The binder covers a patch of a bacterial AsnC family transcriptional regulator made up of one face of a helix, a short loop and the strand that follows. The helix mixes positively charged, polar and hydrophobic side chains, while the strand offers backbone groups for hydrogen bonding.

Target sequence: MKKTHLKILSILQTDGKASYAEIGKKVGLSTSSVQKAIKEMERENVVKGYKADINLEKLGFDLIALFLIKANGPHIRRIVKSLKKDRSLEFVYEITGEYDIATMGKFRNRKTMNKKIKELLNDRNIESTNTSIVLSIEKEERNLDFLKEQ

Starting binder sequence: QVQLVESGGGLVQAGGSLRLACIASGRTPSLYAMAWFRQAPGKEREFVAAIILSDGTTYYGESVKGRFTISRDNAKNTVYLQMNRLKPEDTAVYFCAAIAVQGFSPRDEENYAFWGQGTQVTVSS

Backbone model:
Amino acid sequence: MKKTHLKILSILQTDGKASYAEIGKKVGLSTSSVQKAIKEMERENVVKGYKADINLEKLGFDLIALFLIKANGPHIRRIVKSLKKDRSLEFVYEITGEYDIATMGKFRNRKTMNKKIKELLNDRNIESTNTSIVLSIEKEERNLDFLKEQ
Amino acid sequence: QVQLVESGGGLVQAGGSLRLACIASGRTPSLYAMAWFRQAPGKEREFVAAIILSDGTTYYGESVKGRFTISRDNAKNTVYLQMNRLKPEDTAVYFCAAIAVQGFSPRDEENYAFWGQGTQVTVSS
């Protein structure tokens, strides 16, 4: 990966609305060179897309549950397939250790959160769960420093 | 599937005793706390007693403190409510309930995701 491409990505990671000209000024490239670099990274799926960073708390999604899930035997794939379709879940990770899956749901009210808890505990592919409520979000951002080894 | 089944209700004279049991089945290791609530006809459901399954910490409603004792038998997945010195005002349907979220307050009815069918307790004067 070219250093200039990493610099462009660093800007886009925090300002996805930055113009090609603005990026070029910051990284020392022409507008056309920035455009070419970004289009290449889009084609190669390095830049997967552009999305608004939405404050879900302001939309009332302030009940947050962290779920650790232990699968019955060989059924992890079936559980993951079901969880990937659930739009209340922010991520689904297969993990090492006592539990097999970590996932996090955001809900507007206790009724919808309880419905999800019941779904998990009624799923015959699931052996057990450990559910915790998130008391506060201290950090939740995608702003990795991929220029660190410069 | 988590299921809660109550037993031990019935008719008893004032001053008497009853022992309720609630048997949990399904994903019981996922449960954090179990409790008893009660509801008399025409009244709101009332917290009676709760126990944290991992360490045995107990909680009681003010109207039953000193008279009722909640206990657990984790090997049988069962929670008991020993009710002594019963009064006519203890007459109600008694519901078993369970919390599946770590650290949720056991006194708050809204924290209970699982509920039993209830068992009738009638205390005659």

The binder is a nanobody that meets this patch mainly through its CDR1 and CDR3 loops, and numbering runs sequentially along each chain. All structures and effects here come from computer prediction, and none has been confirmed by experiment. Each variant is made from and compared with the reference, the best design so far.

What happens when the binder changes serine 30 to aspartate in CDR1 and glutamine 102 to leucine in CDR3?

The pair is predicted to diminish binding and is dropped. In the reference, Ser30 hydrogen bonds to the backbone of target Thr129, while Gln102 lies against target Asn130 and pairs its backbone with Thr131. The variant cannot be placed reliably, so its contacts are unknown. Both new side chains lack a hydrogen bond donor, which may suit this strand poorly.

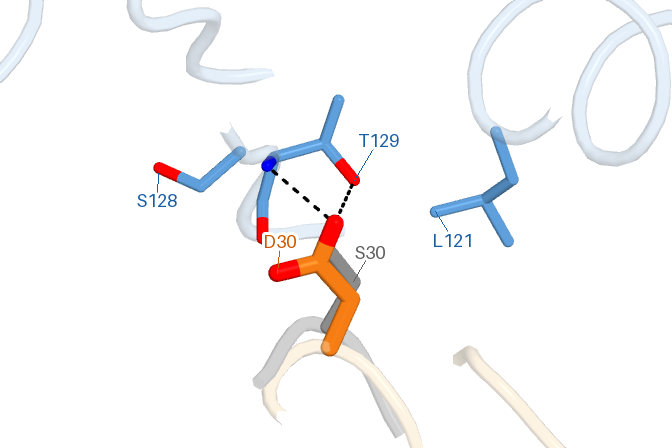
Serine 30 to aspartate is shown by target Leu121, Ser128 and Thr129, with the old side chain gray, the new one orange and target residues blue. These views use one predicted model apiece and draw its polar contacts as dashes; the text counts only contacts that most of the models share.

How does CDR3 respond to changing valine 101 to aspartate and aspartate 108 to glycine?

The result is a large predicted loss, so the reference stays. Binder Val101 originally rests on target Thr131 and Ser132, and binder Asp108 forms a salt bridge with target Arg110. No dependable arrangement emerges for the variant. Burying a charge against the strand could be costly, as could removing the salt bridge.

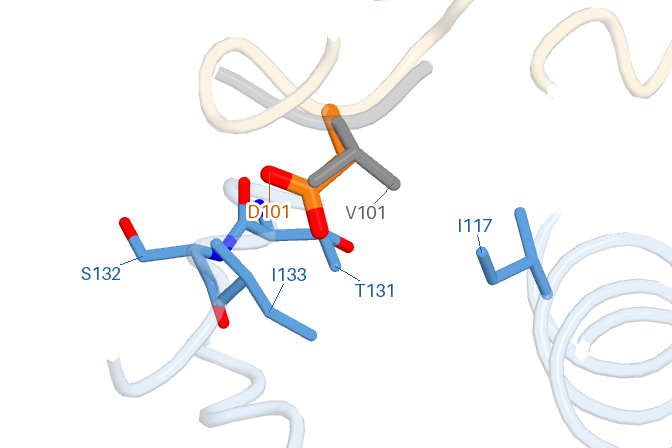
Valine 101 to aspartate is overlaid on the earlier pose, near target Ile117, Thr131, Ser132 and Ile133.

What about arginine 27 to asparagine in CDR1?

This replacement is predicted to boost binding and enters the reference. Binder Arg27 hydrogen bonds to the target backbone at Asp123, Arg124 and Ile126. Asn27 bonds to it at Ile126 and Glu127 and still touches target Leu121, while binder Val101 gains contact with target Ile133. A short amide, able to donate and accept hydrogen bonds, may fit better where the loop becomes a strand.

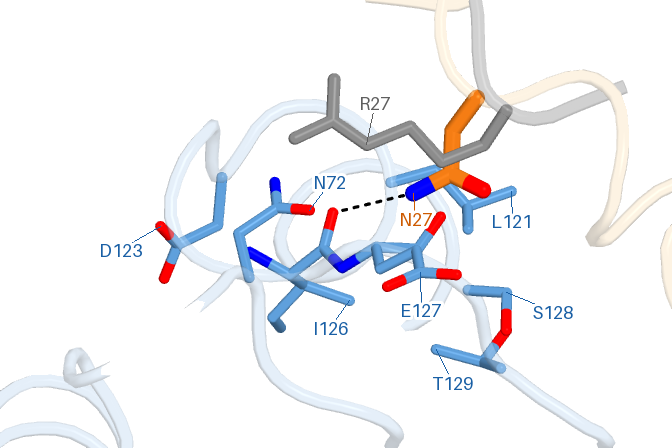
Arginine 27 to asparagine appears with target Leu121, Asp123, Ile126 and Glu127.

Does changing asparagine 111 to aspartate in CDR3 matter?

It brings a predicted loss, and Asn111 remains. Its hydrogen bond to target Arg110 becomes a salt bridge, and binder Val101 picks up target Ser132, so the contacts alone do not explain the result. With Asp108 and Glu110 already in this binder loop, another acid may concentrate too much negative charge.

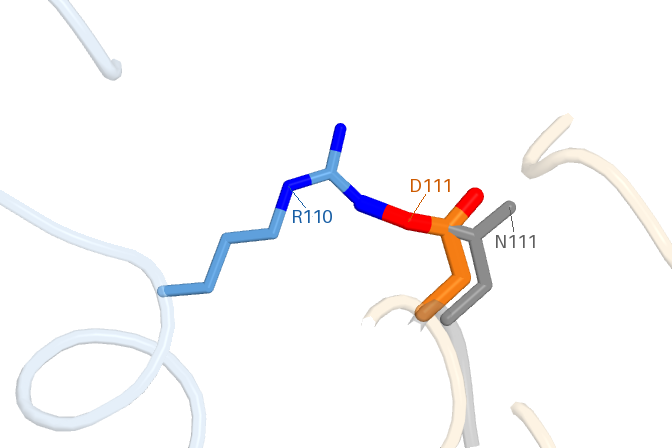
Asparagine 111 to aspartate is drawn beside target Arg110.

What follows from changing phenylalanine 104 to leucine in CDR3?

Predicted binding is essentially unchanged, and the reference keeps Phe104. The ring lies against target Met113 and Ile133, whereas leucine only grazes target Arg110 and Ile133. The fuller aromatic contact therefore seems dispensable.

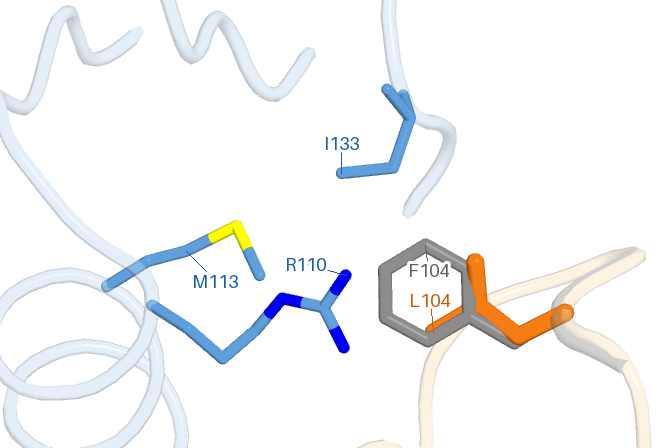
Phenylalanine 104 to leucine is seen with target Arg110, Met113 and Ile133.

How does valine 101 to methionine fare in CDR3?

It is predicted to diminish binding sharply and is set aside. Methionine retains valine's contacts with target Thr131 and Ile133 and extends to Met113 and Ile117 on the helix. Meanwhile, binder Phe114 loses target Ile117, and binder Gln1 loses a backbone hydrogen bond to target Leu121. The longer side chain may crowd the interface and displace its neighbours.

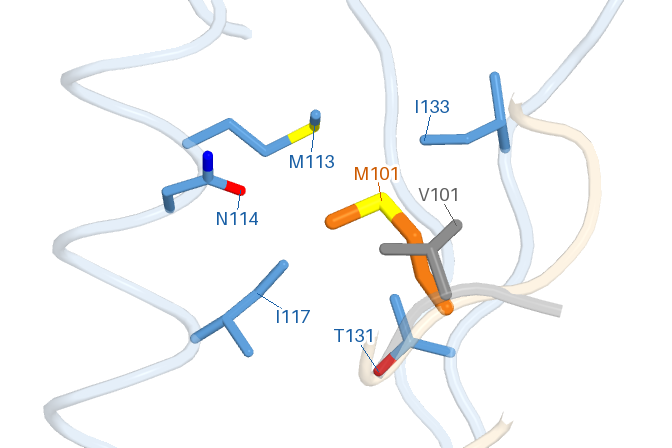
Valine 101 to methionine is shown among target Met113, Ile117, Thr131 and Ile133.

What if asparagine 27 to threonine in CDR1 accompanies phenylalanine 104 to tyrosine in CDR3?

A large predicted loss follows, and neither is kept. Binder Thr27 bonds to the backbone of target Leu121 in place of Ile126 and Glu127. Binder Tyr104 holds target Ile133 but loses Met113, and other CDR3 contacts with target Thr131 and Asn114 disappear. Either the shifted bonding or the ring's added hydroxyl could be responsible.

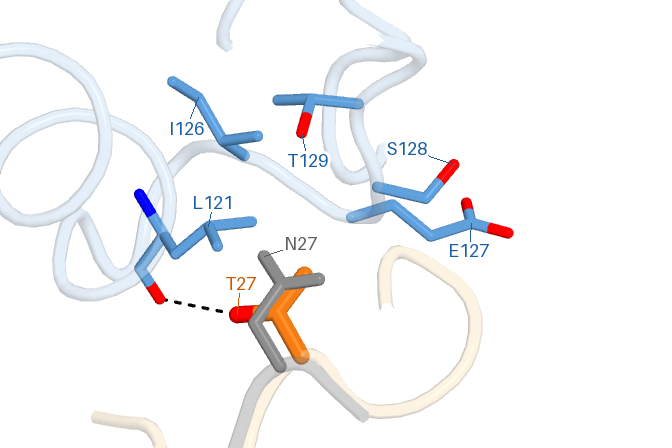
Asparagine 27 to threonine appears near target Leu121, Ile126, Glu127 and Ser128.

What comes of changing phenylalanine 104 to alanine and phenylalanine 114 to valine in CDR3?

Together they are predicted to diminish binding, so both rings stay. Binder Ala104 makes no lasting contact. Binder Phe114 covers target Ile117, Lys118 and Leu121, but valine merely brushes Leu121, and binder Asn27 also loses its bonds to the target backbone. Reduced hydrophobic coverage of the helix is a plausible cause, though the replacements cannot be judged separately.

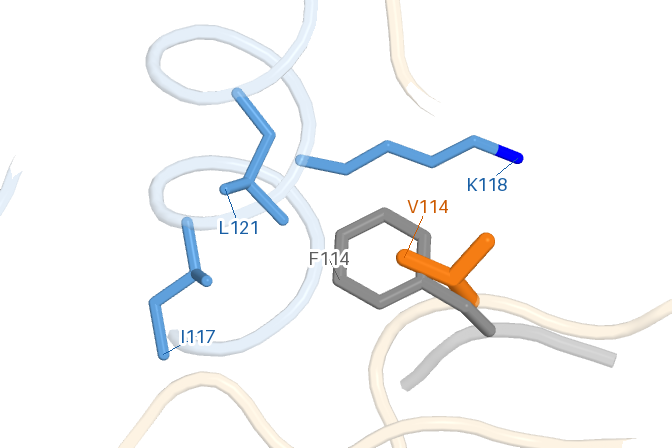
Phenylalanine 114 to valine is drawn with target Ile117, Lys118 and Leu121.

What does valine 101 to threonine do in CDR3?

The predicted loss is large, leaving the reference as it is. Threonine keeps contact with target Thr131 but trades Ile133 for Ser132. Since it is close to valine in size, with a hydroxyl in place of a methyl group, the result suggests that polarity is unwelcome here.

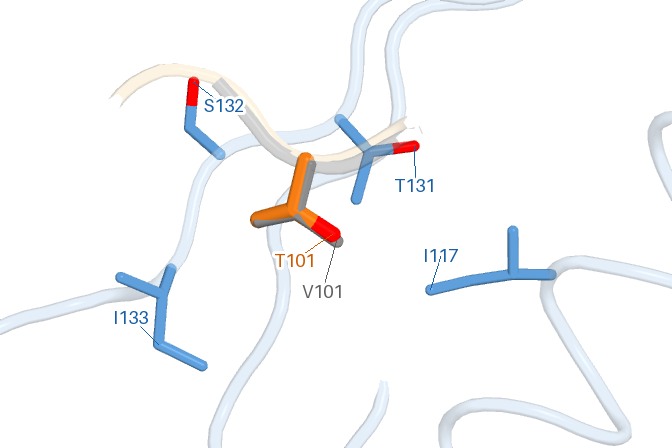
Valine 101 to threonine is seen beside target Thr131, Ser132 and Ile133.

How about serine 30 to arginine in CDR1 with glutamine 102 to tyrosine in CDR3?

This variant is predicted to diminish binding greatly and is discarded. In the reference, Ser30 hydrogen bonds to both the side chain and backbone of target Thr129, and Gln102 runs along target Asn130 and Thr131. The variant's placement is uncertain, but bulkier residues might obstruct this close approach to the strand.

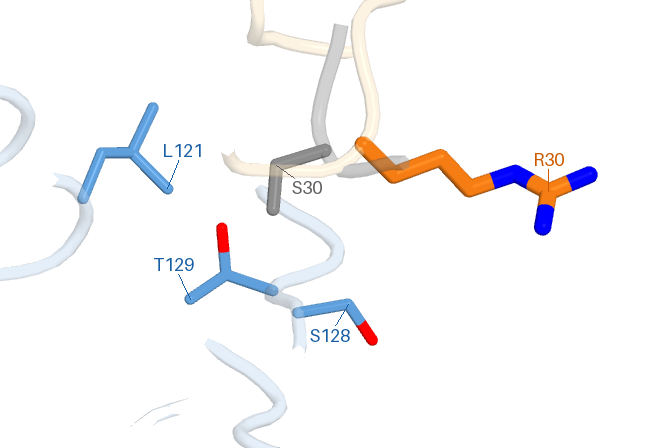
Serine 30 to arginine is overlaid on the earlier pose, by target Leu121, Ser128 and Thr129.

What is the effect of isoleucine 99 to methionine with valine 101 to alanine in CDR3?

The pair yields a predicted gain, and both join the reference. Binder residue 99 has no persistent target contact before or after, while Ala101 keeps target Ile133 and gives up Thr131. New hydrogen bonds link binder Val2, Gln102 and Glu110 to target Asn122, Asn130 and Asn114, respectively, although binder Gln1 loses its backbone bond. A smaller nonpolar residue may let the loop settle closer, but Met99 could also contribute indirectly.

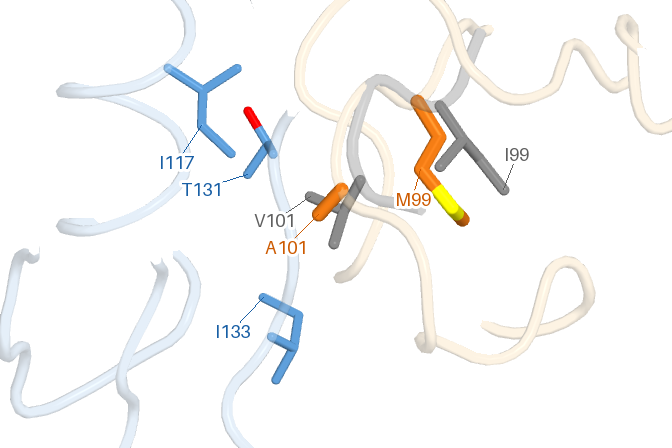
Valine 101 to alanine and isoleucine 99 to methionine are shown with target Ile117, Thr131 and Ile133.

Does glutamine 102 to valine in CDR3 make a difference?

Predicted binding stays about level, and Gln102 is retained. Valine loses hydrogen bonds, including the one to target Asn130, yet preserves backbone pairing with target Thr131. That pairing may matter more than the amide side chain.

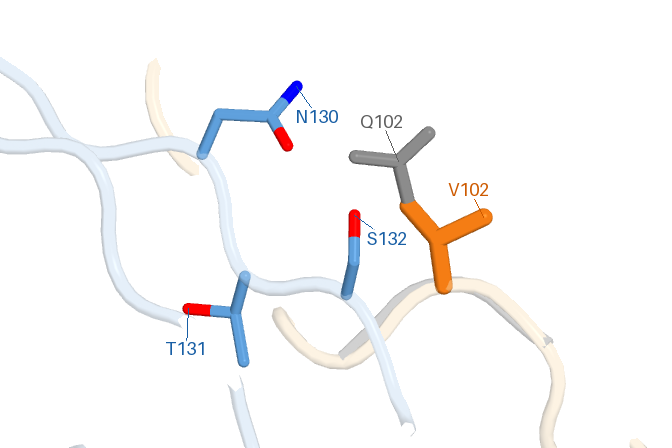
Glutamine 102 to valine appears alongside target Asn130, Thr131 and Ser132.

What happens with glutamate 110 to tyrosine and alanine 113 to tryptophan in CDR3?

They produce a steep predicted loss and are not carried forward. Binder Glu110 forms a salt bridge with target Arg110, and binder Ala113 sits against target Asn114 and Lys118. The variant has no trustworthy bound position. Lost charge pairing, a bulky ring pressed against the helix, or both could account for this.

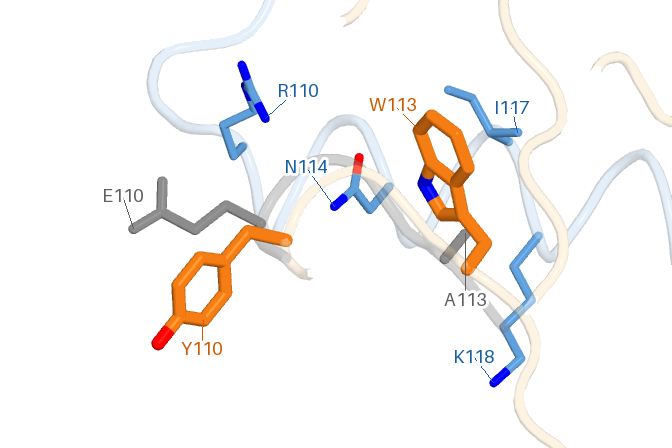
Alanine 113 to tryptophan and glutamate 110 to tyrosine are drawn with target Arg110, Asn114, Ile117 and Lys118.

How does CDR3 take alanine 100 to threonine together with aspartate 108 to glycine?

The combination is predicted to diminish binding severely, and the reference stands. Binder Ala100 lightly touches target Ile117, Leu121 and Thr131, where a branched residue may lack room, though the variant's contacts cannot be established. Both variants containing Gly108 fare badly, which hints that the salt bridge to target Arg110 matters, but neither isolates it.

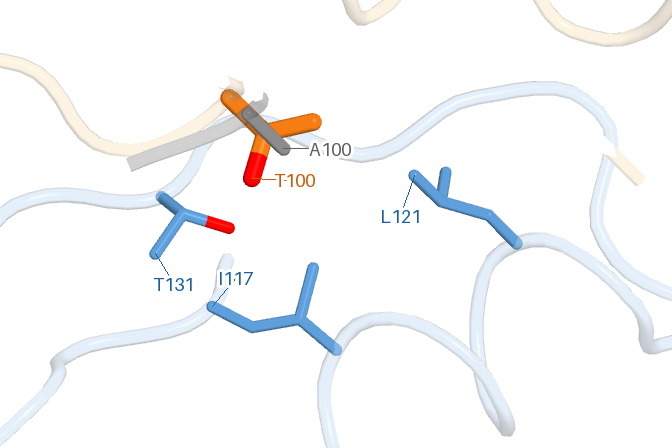
Alanine 100 to threonine is seen near target Ile117, Leu121 and Thr131.

What about leucine 31 to phenylalanine in CDR1 with phenylalanine 104 to leucine in CDR3?

This variant is predicted to boost binding and becomes the reference. Binder Phe31 rests against target Leu121, which Leu31 only skims. Binder Leu104 keeps target Ile133 while losing Leu63 and Met113, and binder Ala113 gains target Ile117. Since Leu104 alone makes little difference in an earlier reference, fuller hydrophobic packing by Phe31 is a plausible explanation, although Phe31 is not tested alone.

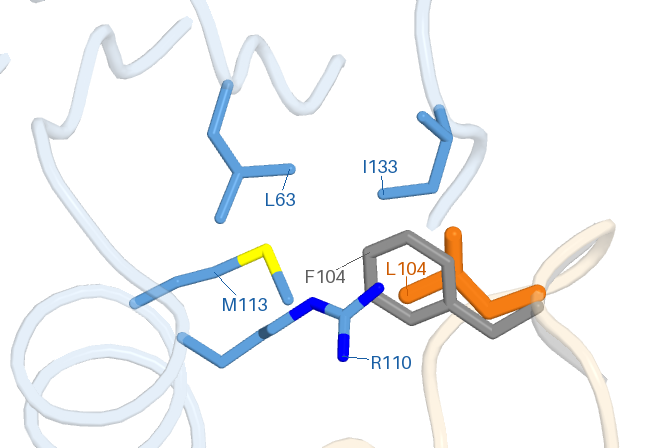
Phenylalanine 104 to leucine is shown with target Leu63, Arg110, Met113 and Ile133.

What does changing asparagine 27 to arginine do in CDR1 at this point?

The reversal gives a predicted loss, so Asn27 stays. Arginine touches target Arg124 and bonds to its backbone, abandoning Leu121 and Ile126. Binder Ser30 also loses a hydrogen bond to target Thr129, and binder Ala113 loses target Ile117. This again suggests that the shorter amide seats CDR1 better.

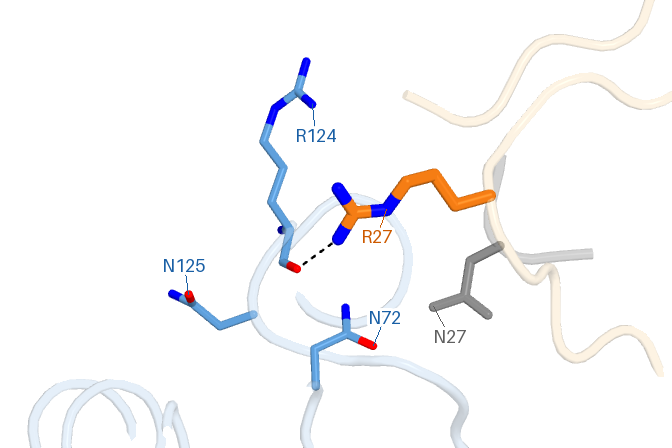
Asparagine 27 to arginine appears by target Asn72, Arg124 and Asn125, with the old binder overlaid on the new pose.

The best design overall shows a large predicted gain over the start and has a confidently modelled interface. It carries arginine 27 to asparagine, leucine 31 to phenylalanine, isoleucine 99 to methionine, valine 101 to alanine and phenylalanine 104 to leucine.

Final binder sequence: QVQLVESGGGLVQAGGSLRLACIASGNTPSFYAMAWFRQAPGKEREFVAAIILSDGTTYYGESVKGRFTISRDNAKNTVYLQMNRLKPEDTAVYFCAAMAAQGLSPRDEENYAFWGQGTQVTVSS

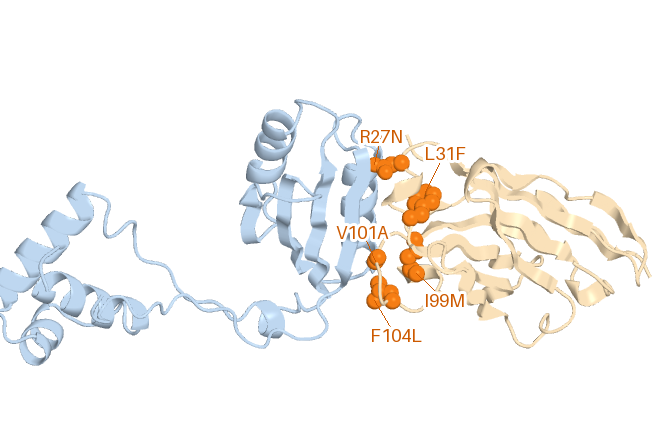
The final complex shows the target in pale blue, the binder in pale orange and side chains that differ from the start as orange spheres.

Along the target's loop and strand, the predictions favor compact hydrogen bonding residues in CDR1: asparagine at 27, with serine retained at 30. Binder position 102 pairs its backbone with target Thr131 and accepts glutamine or valine. Beside target Ile133, binder position 101 does best small and nonpolar, while 104 takes leucine or phenylalanine.

On the helix, the favored design covers target Leu121 with binder Phe31 and Phe114, keeps binder Ala113 small, and meets target Arg110 with the binder's acidic Asp108 and Glu110 and neutral Asn111. The predictions argue against arginine at binder position 27, a long or polar residue at 101, and another acid at 111. Less certainly, because the evidence comes from paired replacements, they also discourage adding bulk at 30, 100 or 113, removing the existing acids, or shrinking Phe114.